A nanobody against a GNAT family acetyltransferase

The target is a GNAT family acetyltransferase from Rhodocyclales. Its sequence is: MSDLRLLLASTDAEHCFAQELTKQNMEQLSKRHWGEWRSDVLSAHYPAWINFLISEGSEPIGYVGVEQKGEALSLHNLQIQDKYRNHGIGEWALREIAHQFPSCKSIEGSVFKDNRAVSFFKRQGFDVIGEDEHCLTIQKRT

The starting binder is a nanobody with this sequence: QVQLQESGGGLVQAGGSLRLSCAASGSDLSESDMGWYRQAPGKQREFVAISGYSKTRYAGSVKGRFTISRDNAKNTVYLQMNSLEPEDTAVYYCNVLRFLLFYWGQGTQVTVSA

Both chains are numbered sequentially, so nanobody positions do not follow an antibody numbering scheme. The site on the target has a helical side, which includes Met26, Trp34, Val41, Leu42 and His45, and a side built from strands, which includes Glu67, Lys69, His76, Ser110 and Phe112. The structures and binding effects described here may be plausible, but all are computed rather than measured. Each mutant is compared with the template, meaning the best design so far.

Y53W+L101R makes the nanobody less likely to bind, by the model. In the template, Tyr53 in CDR2 lies against the target's Lys69, and Leu101 in CDR3 rests on the target's Ser110, Val111, Phe112 and Cys135. A charged arginine may suit that largely nonpolar patch poorly, but the mutant has no reliable predicted pose, and either mutation could be responsible.

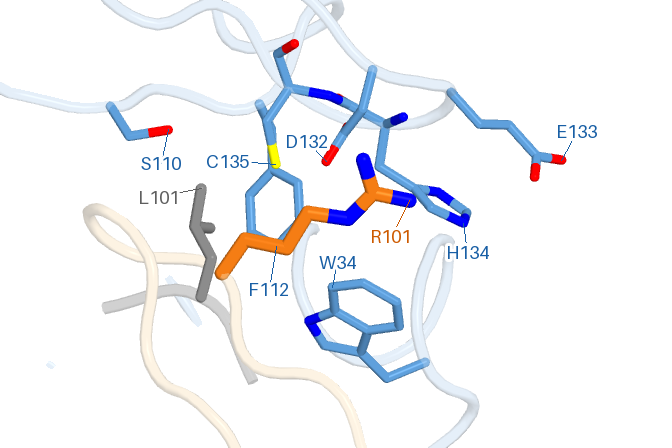
L101R is laid onto the template's pose near the target's Ser110, Phe112 and Cys135, with the old side chain gray, the new one orange and target residues blue. Only one of the repeated predictions is pictured each time, with dashes for its possible hydrogen bonds; the description keeps to bonds found in a majority of the models.

Y53H alone also lowers the modelled likelihood of binding. Histidine offers a smaller, more polar ring than tyrosine, and may cover the hydrocarbon stem of the target's Lys69 less well. The mutant's placement is too uncertain to confirm this.

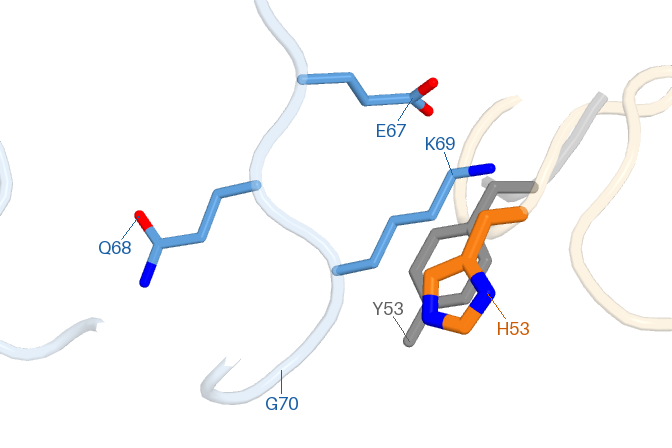
Y53H is shown beside the target's Glu67, Gln68 and Lys69.

With D33N+I50M, binding is predicted to be less likely. The template's Asp33 in CDR1 hydrogen bonds to the target's His45, while its Ile50 in CDR2 touches both that histidine and the neighboring Ala44. Asparagine removes a negative charge near the target's Glu67, and methionine replaces a branched side chain with a flexible one. No dependable pose emerges to show where the cost lies.

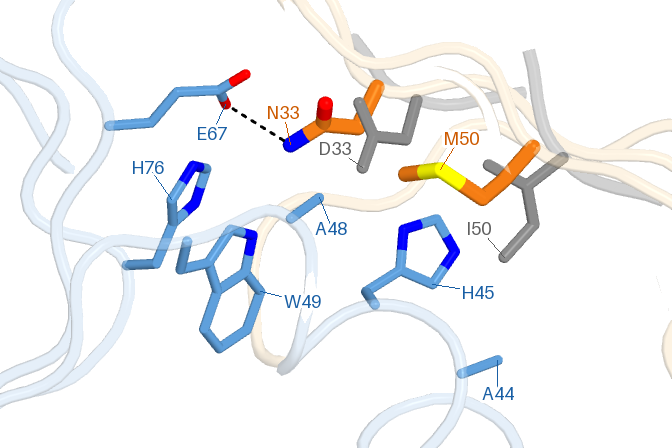
D33N+I50M is shown with the target's Ala44, His45 and Glu67.

The D33V mutant is far less likely to bind, by the model. Valine cannot make aspartate's hydrogen bond to the target's His45, and its own contacts are unresolved. A reasonable inference is that a branched, nonpolar side chain fits badly in the polar surroundings of the target's His45 and Glu67.

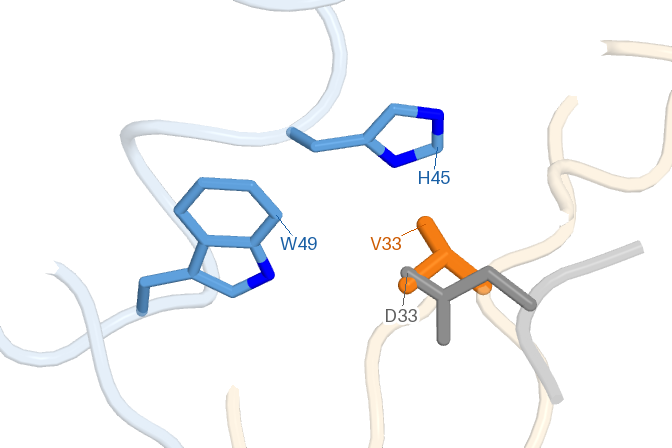
D33V is shown next to the target's His45 and Trp49.

L97N+F99Y, both in CDR3, leaves binding less likely in the prediction. The template's Leu97 leans on the target's His45 and Trp49, and its Phe99 spreads across the target's Ser74, His76, Glu108, Gly109 and Ser110. Both mutations add polar groups, which are costly to bury without hydrogen bond partners, though the complex is too poorly defined to show whether that happens.

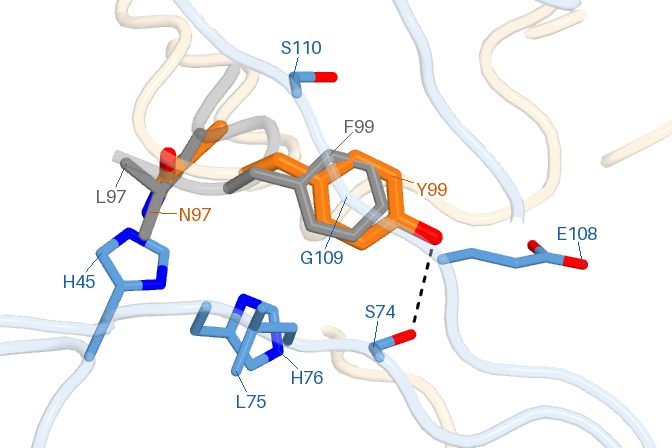
L97N+F99Y is shown among the target's His45, Ser74, His76 and Ser110.

For L97I+Y103E, the model again finds binding less likely. Isoleucine moves the branch point of the side chain facing the target's His45 and Trp49. Glutamate replaces a CDR3 tyrosine that touches the target's Trp34 and hydrogen bonds to its Asp132. Losing the ring and bringing two acids together could both hurt, but there is no trustworthy pose to check.

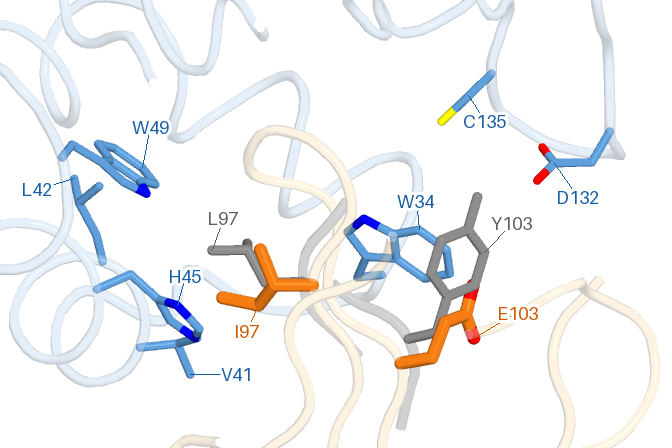
L97I+Y103E is shown with the target's Trp34, His45, Trp49 and Asp132.

Y53S makes predicted binding far less likely. Serine removes the ring that meets the target's Lys69, and the model cannot settle on a placement. Since serine costs more than histidine does, this position appears to need a broad aromatic surface.

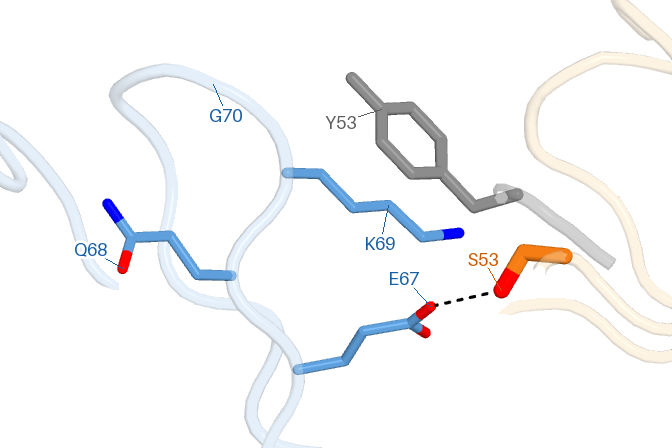
Y53S is shown near the target's Glu67, Lys69 and Gly70.

F99K+Y103I is also far less likely to bind, by the model. The binder gives up the ring lying across the target's strands near His76 and Ser110, along with the tyrosine that reaches the target's Trp34 and Asp132. Lysine could in principle pair with the target's Glu108, but no credible pose supports that, and the two losses cannot be separated.

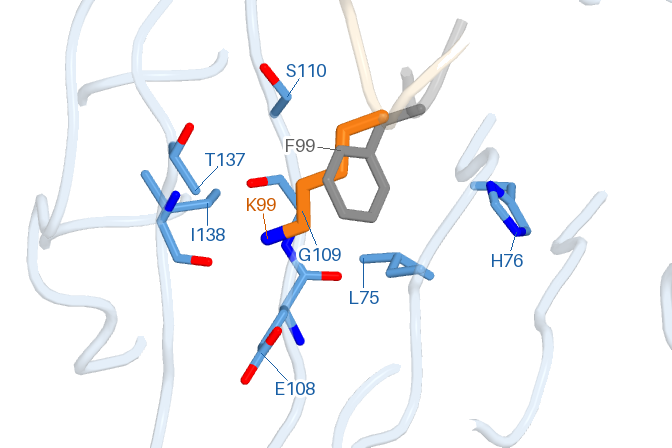
F99K is laid onto the template's pose near the target's His76, Glu108 and Ser110.

E31S+F99H is more likely to bind, by the model, and becomes the template. In CDR1, Ser31 keeps the backbone hydrogen bond to the target's Lys69 while shedding a negative charge close to the target's Glu108. The binder's His99 covers less than phenylalanine did, retaining the target's Gly109 and Ser110. Other contacts disappear, including a backbone hydrogen bond from framework Arg45 to the target's Arg38. Relief of charge repulsion is a plausible source of the gain, although neither mutation is tested alone.

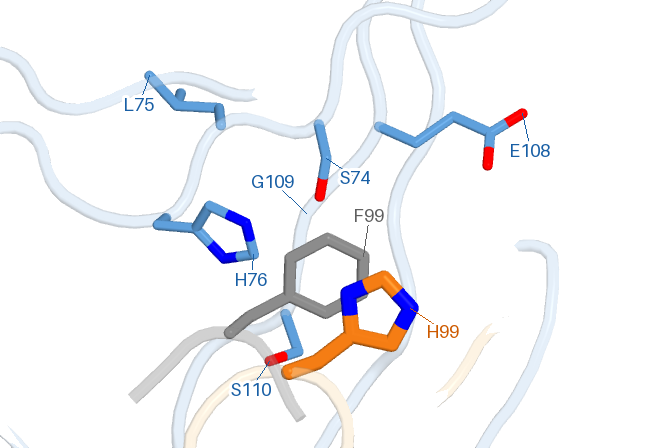
F99H is shown with the target's His76, Glu108, Gly109 and Ser110.

Adding Y53F+K55R in CDR2 makes binding less likely in the model. Phe53 meets the target's Lys69 as tyrosine did, and Arg55 rests on the target's Ala48, which lysine only grazed. The binder's Arg98 also gains a hydrogen bond to the target's Thr137. These contacts do not explain the decline.

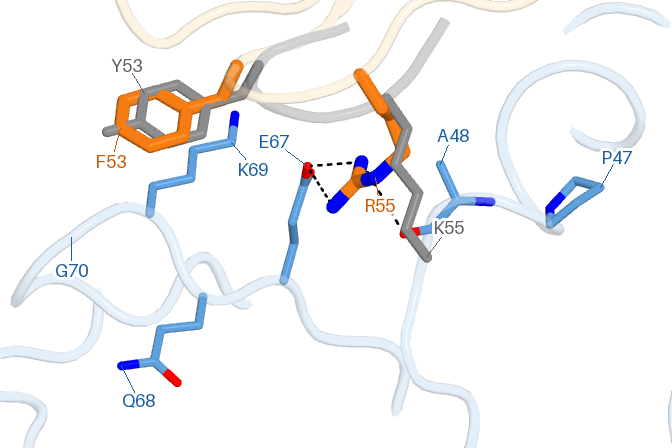
Y53F+K55R is shown beside the target's Pro47, Ala48, Glu67 and Lys69.

With D33S+L100F, the nanobody is far more likely to bind, by the model, and both mutations are carried forward. In the outgoing template, Leu100 in CDR3 only brushes the target's His76 and Ser110. Phe100 settles among the target's Thr22, Met26, Trp37, Leu42, Asn77 and Phe112, and makes a backbone hydrogen bond to the target's Ser30. The binder's Ser33 stays against the target's His45, giving up the hydrogen bond but also the repulsion from the target's Glu67.

The pose shifts as well, giving the binder's Tyr53 a backbone hydrogen bond to the target's Glu67 and bringing Leu97 onto the target's Leu42 and Trp49. Filling a mostly hydrophobic pocket and removing an unfavorable charge may both contribute, in unknown shares.

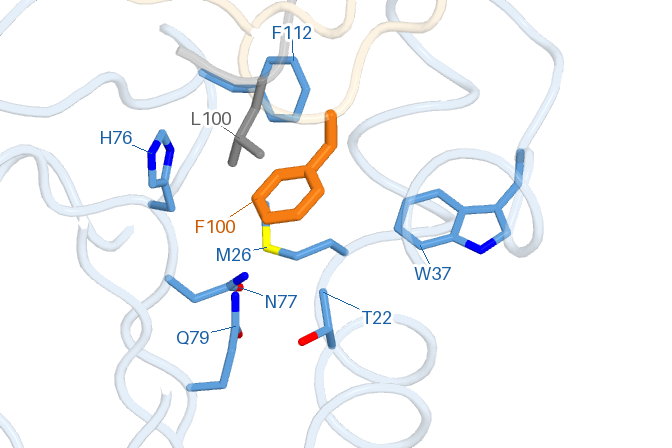
L100F is shown among the target's Thr22, Met26, Trp37, Asn77 and Phe112.

H99N+L101R leaves predicted binding far less likely. The template's His99 now hydrogen bonds to the backbone of the target's Ser110 and lies against that residue, Val111, Phe112 and Cys135. Asn99 loses that bond and the Val111 contact, though it gains a backbone hydrogen bond to the target's Trp34. Arg101 touches only that tryptophan, whereas leucine sat against the target's His33, Phe112 and His134. Poorer packing on either side of the binder's Phe100 probably outweighs the new hydrogen bonds.

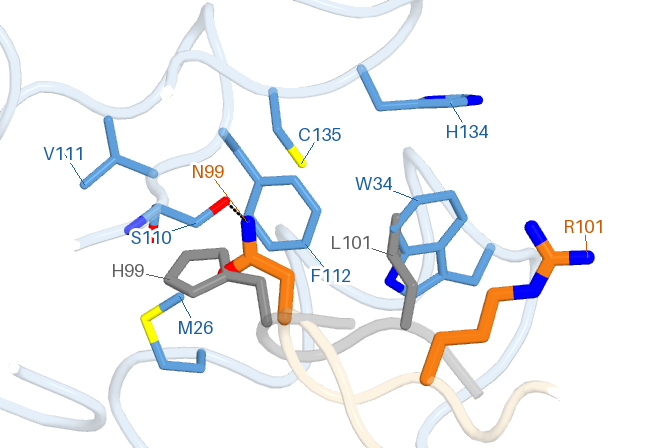
H99N+L101R is shown with the target's Trp34, Ser110, Phe112 and His134.

The Y103W mutant is less likely to bind, according to the model. Tryptophan contacts the target's Trp34 just as tyrosine does, but its neighbors change. The binder's Arg98 and Phe100 lose hydrogen bonds to the target's Ser110 and Ser30, respectively, and its Phe102 trades the target's Trp37 for Trp34. The larger ring seems to disturb CDR3, despite a new hydrogen bond from the binder's Asn95 to the target's His45.

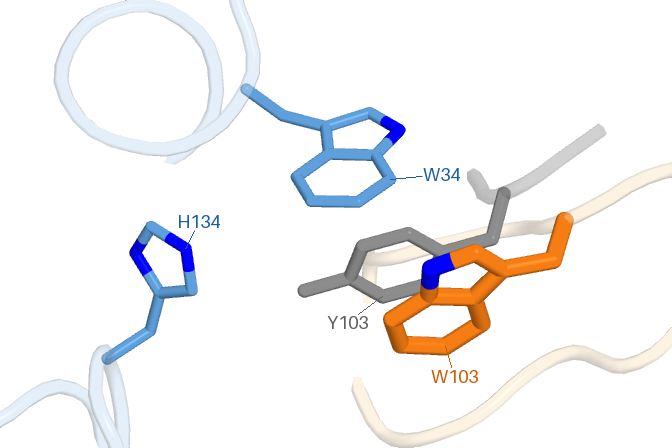
Y103W is shown next to the target's Trp34 and His134.

S33L+L101N makes binding far less likely in the prediction. Leu33 reaches beyond the target's His45 to Trp49 and Glu67, while Asn101 leaves the target's His33, Phe112 and His134 for Trp34 and Arg38. The nanobody moves, and its Phe47 and Ile50 both come away from the target's Ala44. Nonpolar bulk at binder position 33, lost hydrophobic packing at 101, or both could account for the result.

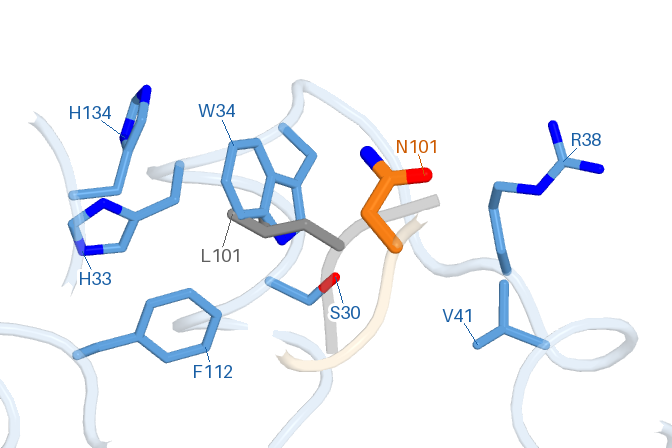
L101N is shown among the target's His33, Trp34, Arg38 and Phe112.

L97F+F100Y is far less likely to bind, by the model. Phe97 keeps leucine's contacts with the target's His45 and Trp49 but exchanges Leu42 for Val41. Tyr100 stays in the pocket and adds hydrogen bonds to the target's Asn77 and His76 backbone. However, binder residues 97, 100 and 102 all lose touch with the target's Leu42. The added bonds may not repay that lost packing and the cost of burying a hydroxyl.

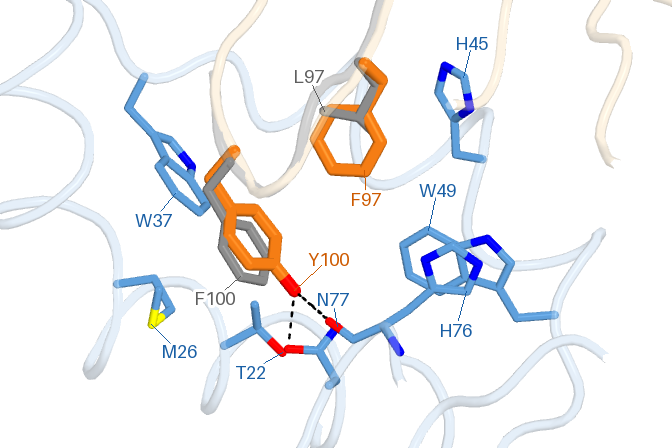
L97F+F100Y is shown with the target's Met26, Trp37, His45, His76 and Asn77.

Y53F on its own makes binding more likely, by the model, and is kept. Phe53 preserves the backbone hydrogen bond to the target's Glu67 and the packing against Glu67 and Lys69, and it now reaches the target's Ser74 and His76. Dropping the hydroxyl may let the ring sit closer to these strands. Elsewhere, framework Trp104 gains the target's Arg38, while the binder's Leu97 loses the target's Trp49. The earlier decline with Y53F+K55R could reflect either the arginine or the different template.

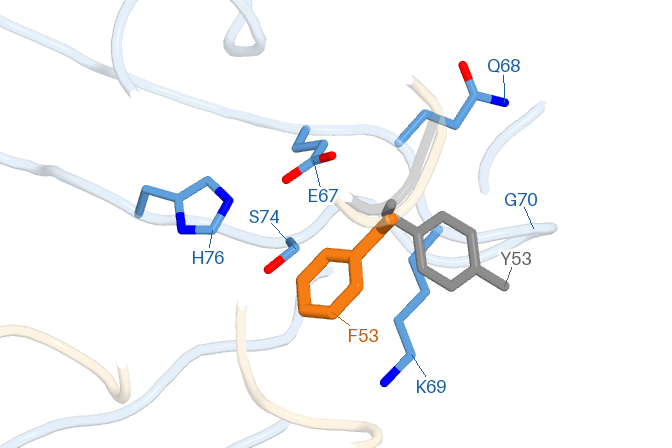
Y53F is shown beside the target's Glu67, Lys69, Ser74 and His76.

The best design carries E31S+D33S+Y53F+F99H+L100F. It has a confidently predicted interface and is far more likely to bind than the starting nanobody, by the model. Its sequence is: QVQLQESGGGLVQAGGSLRLSCAASGSDLSSSSMGWYRQAPGKQREFVAISGFSKTRYAGSVKGRFTISRDNAKNTVYLQMNSLEPEDTAVYYCNVLRHFLFYWGQGTQVTVSA

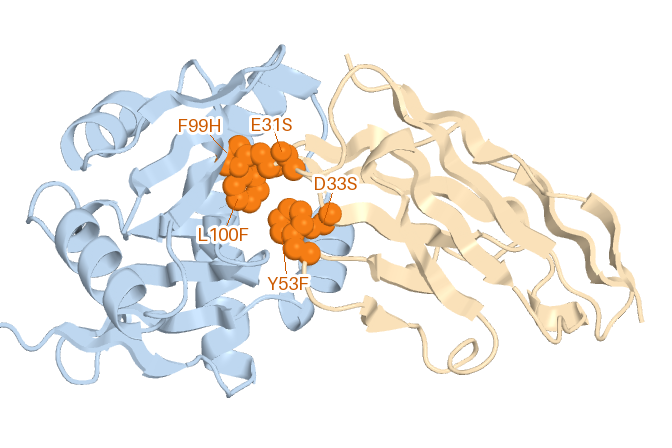
The whole final complex is shown with the target pale blue, the binder pale orange and the side chains that differ from the start as orange spheres.

The predictions favor a binder whose CDR3 carries most of the interface. Phe100 fills the pocket lined by the target's Met26, Trp37, Leu42 and Phe112, supported by hydrophobic side chains at Leu97, Leu101 and Phe102 and by Tyr103 against the target's Trp34. The binder's His99 and Arg98 supply polar contacts, both hydrogen bonding to the target's Ser110, with the arginine also forming a salt bridge to the target's Asp132. Outside CDR3, the model prefers phenylalanine at binder position 53 and small, neutral, polar residues at 31 and 33, where the starting acids lie near acids of the target.

The predictions weigh against valine at binder position 33, serine or histidine at 53, and tryptophan at 103. They also disfavor polar or charged replacements for the binder's Leu101 and changes that pull CDR3 off the target's Leu42, though those lessons, like the preferences at 31, 99 and 100 and for serine at 33, rest on paired mutations. Extra hydrogen bonds do not appear to be worth a loss of hydrophobic packing at this site.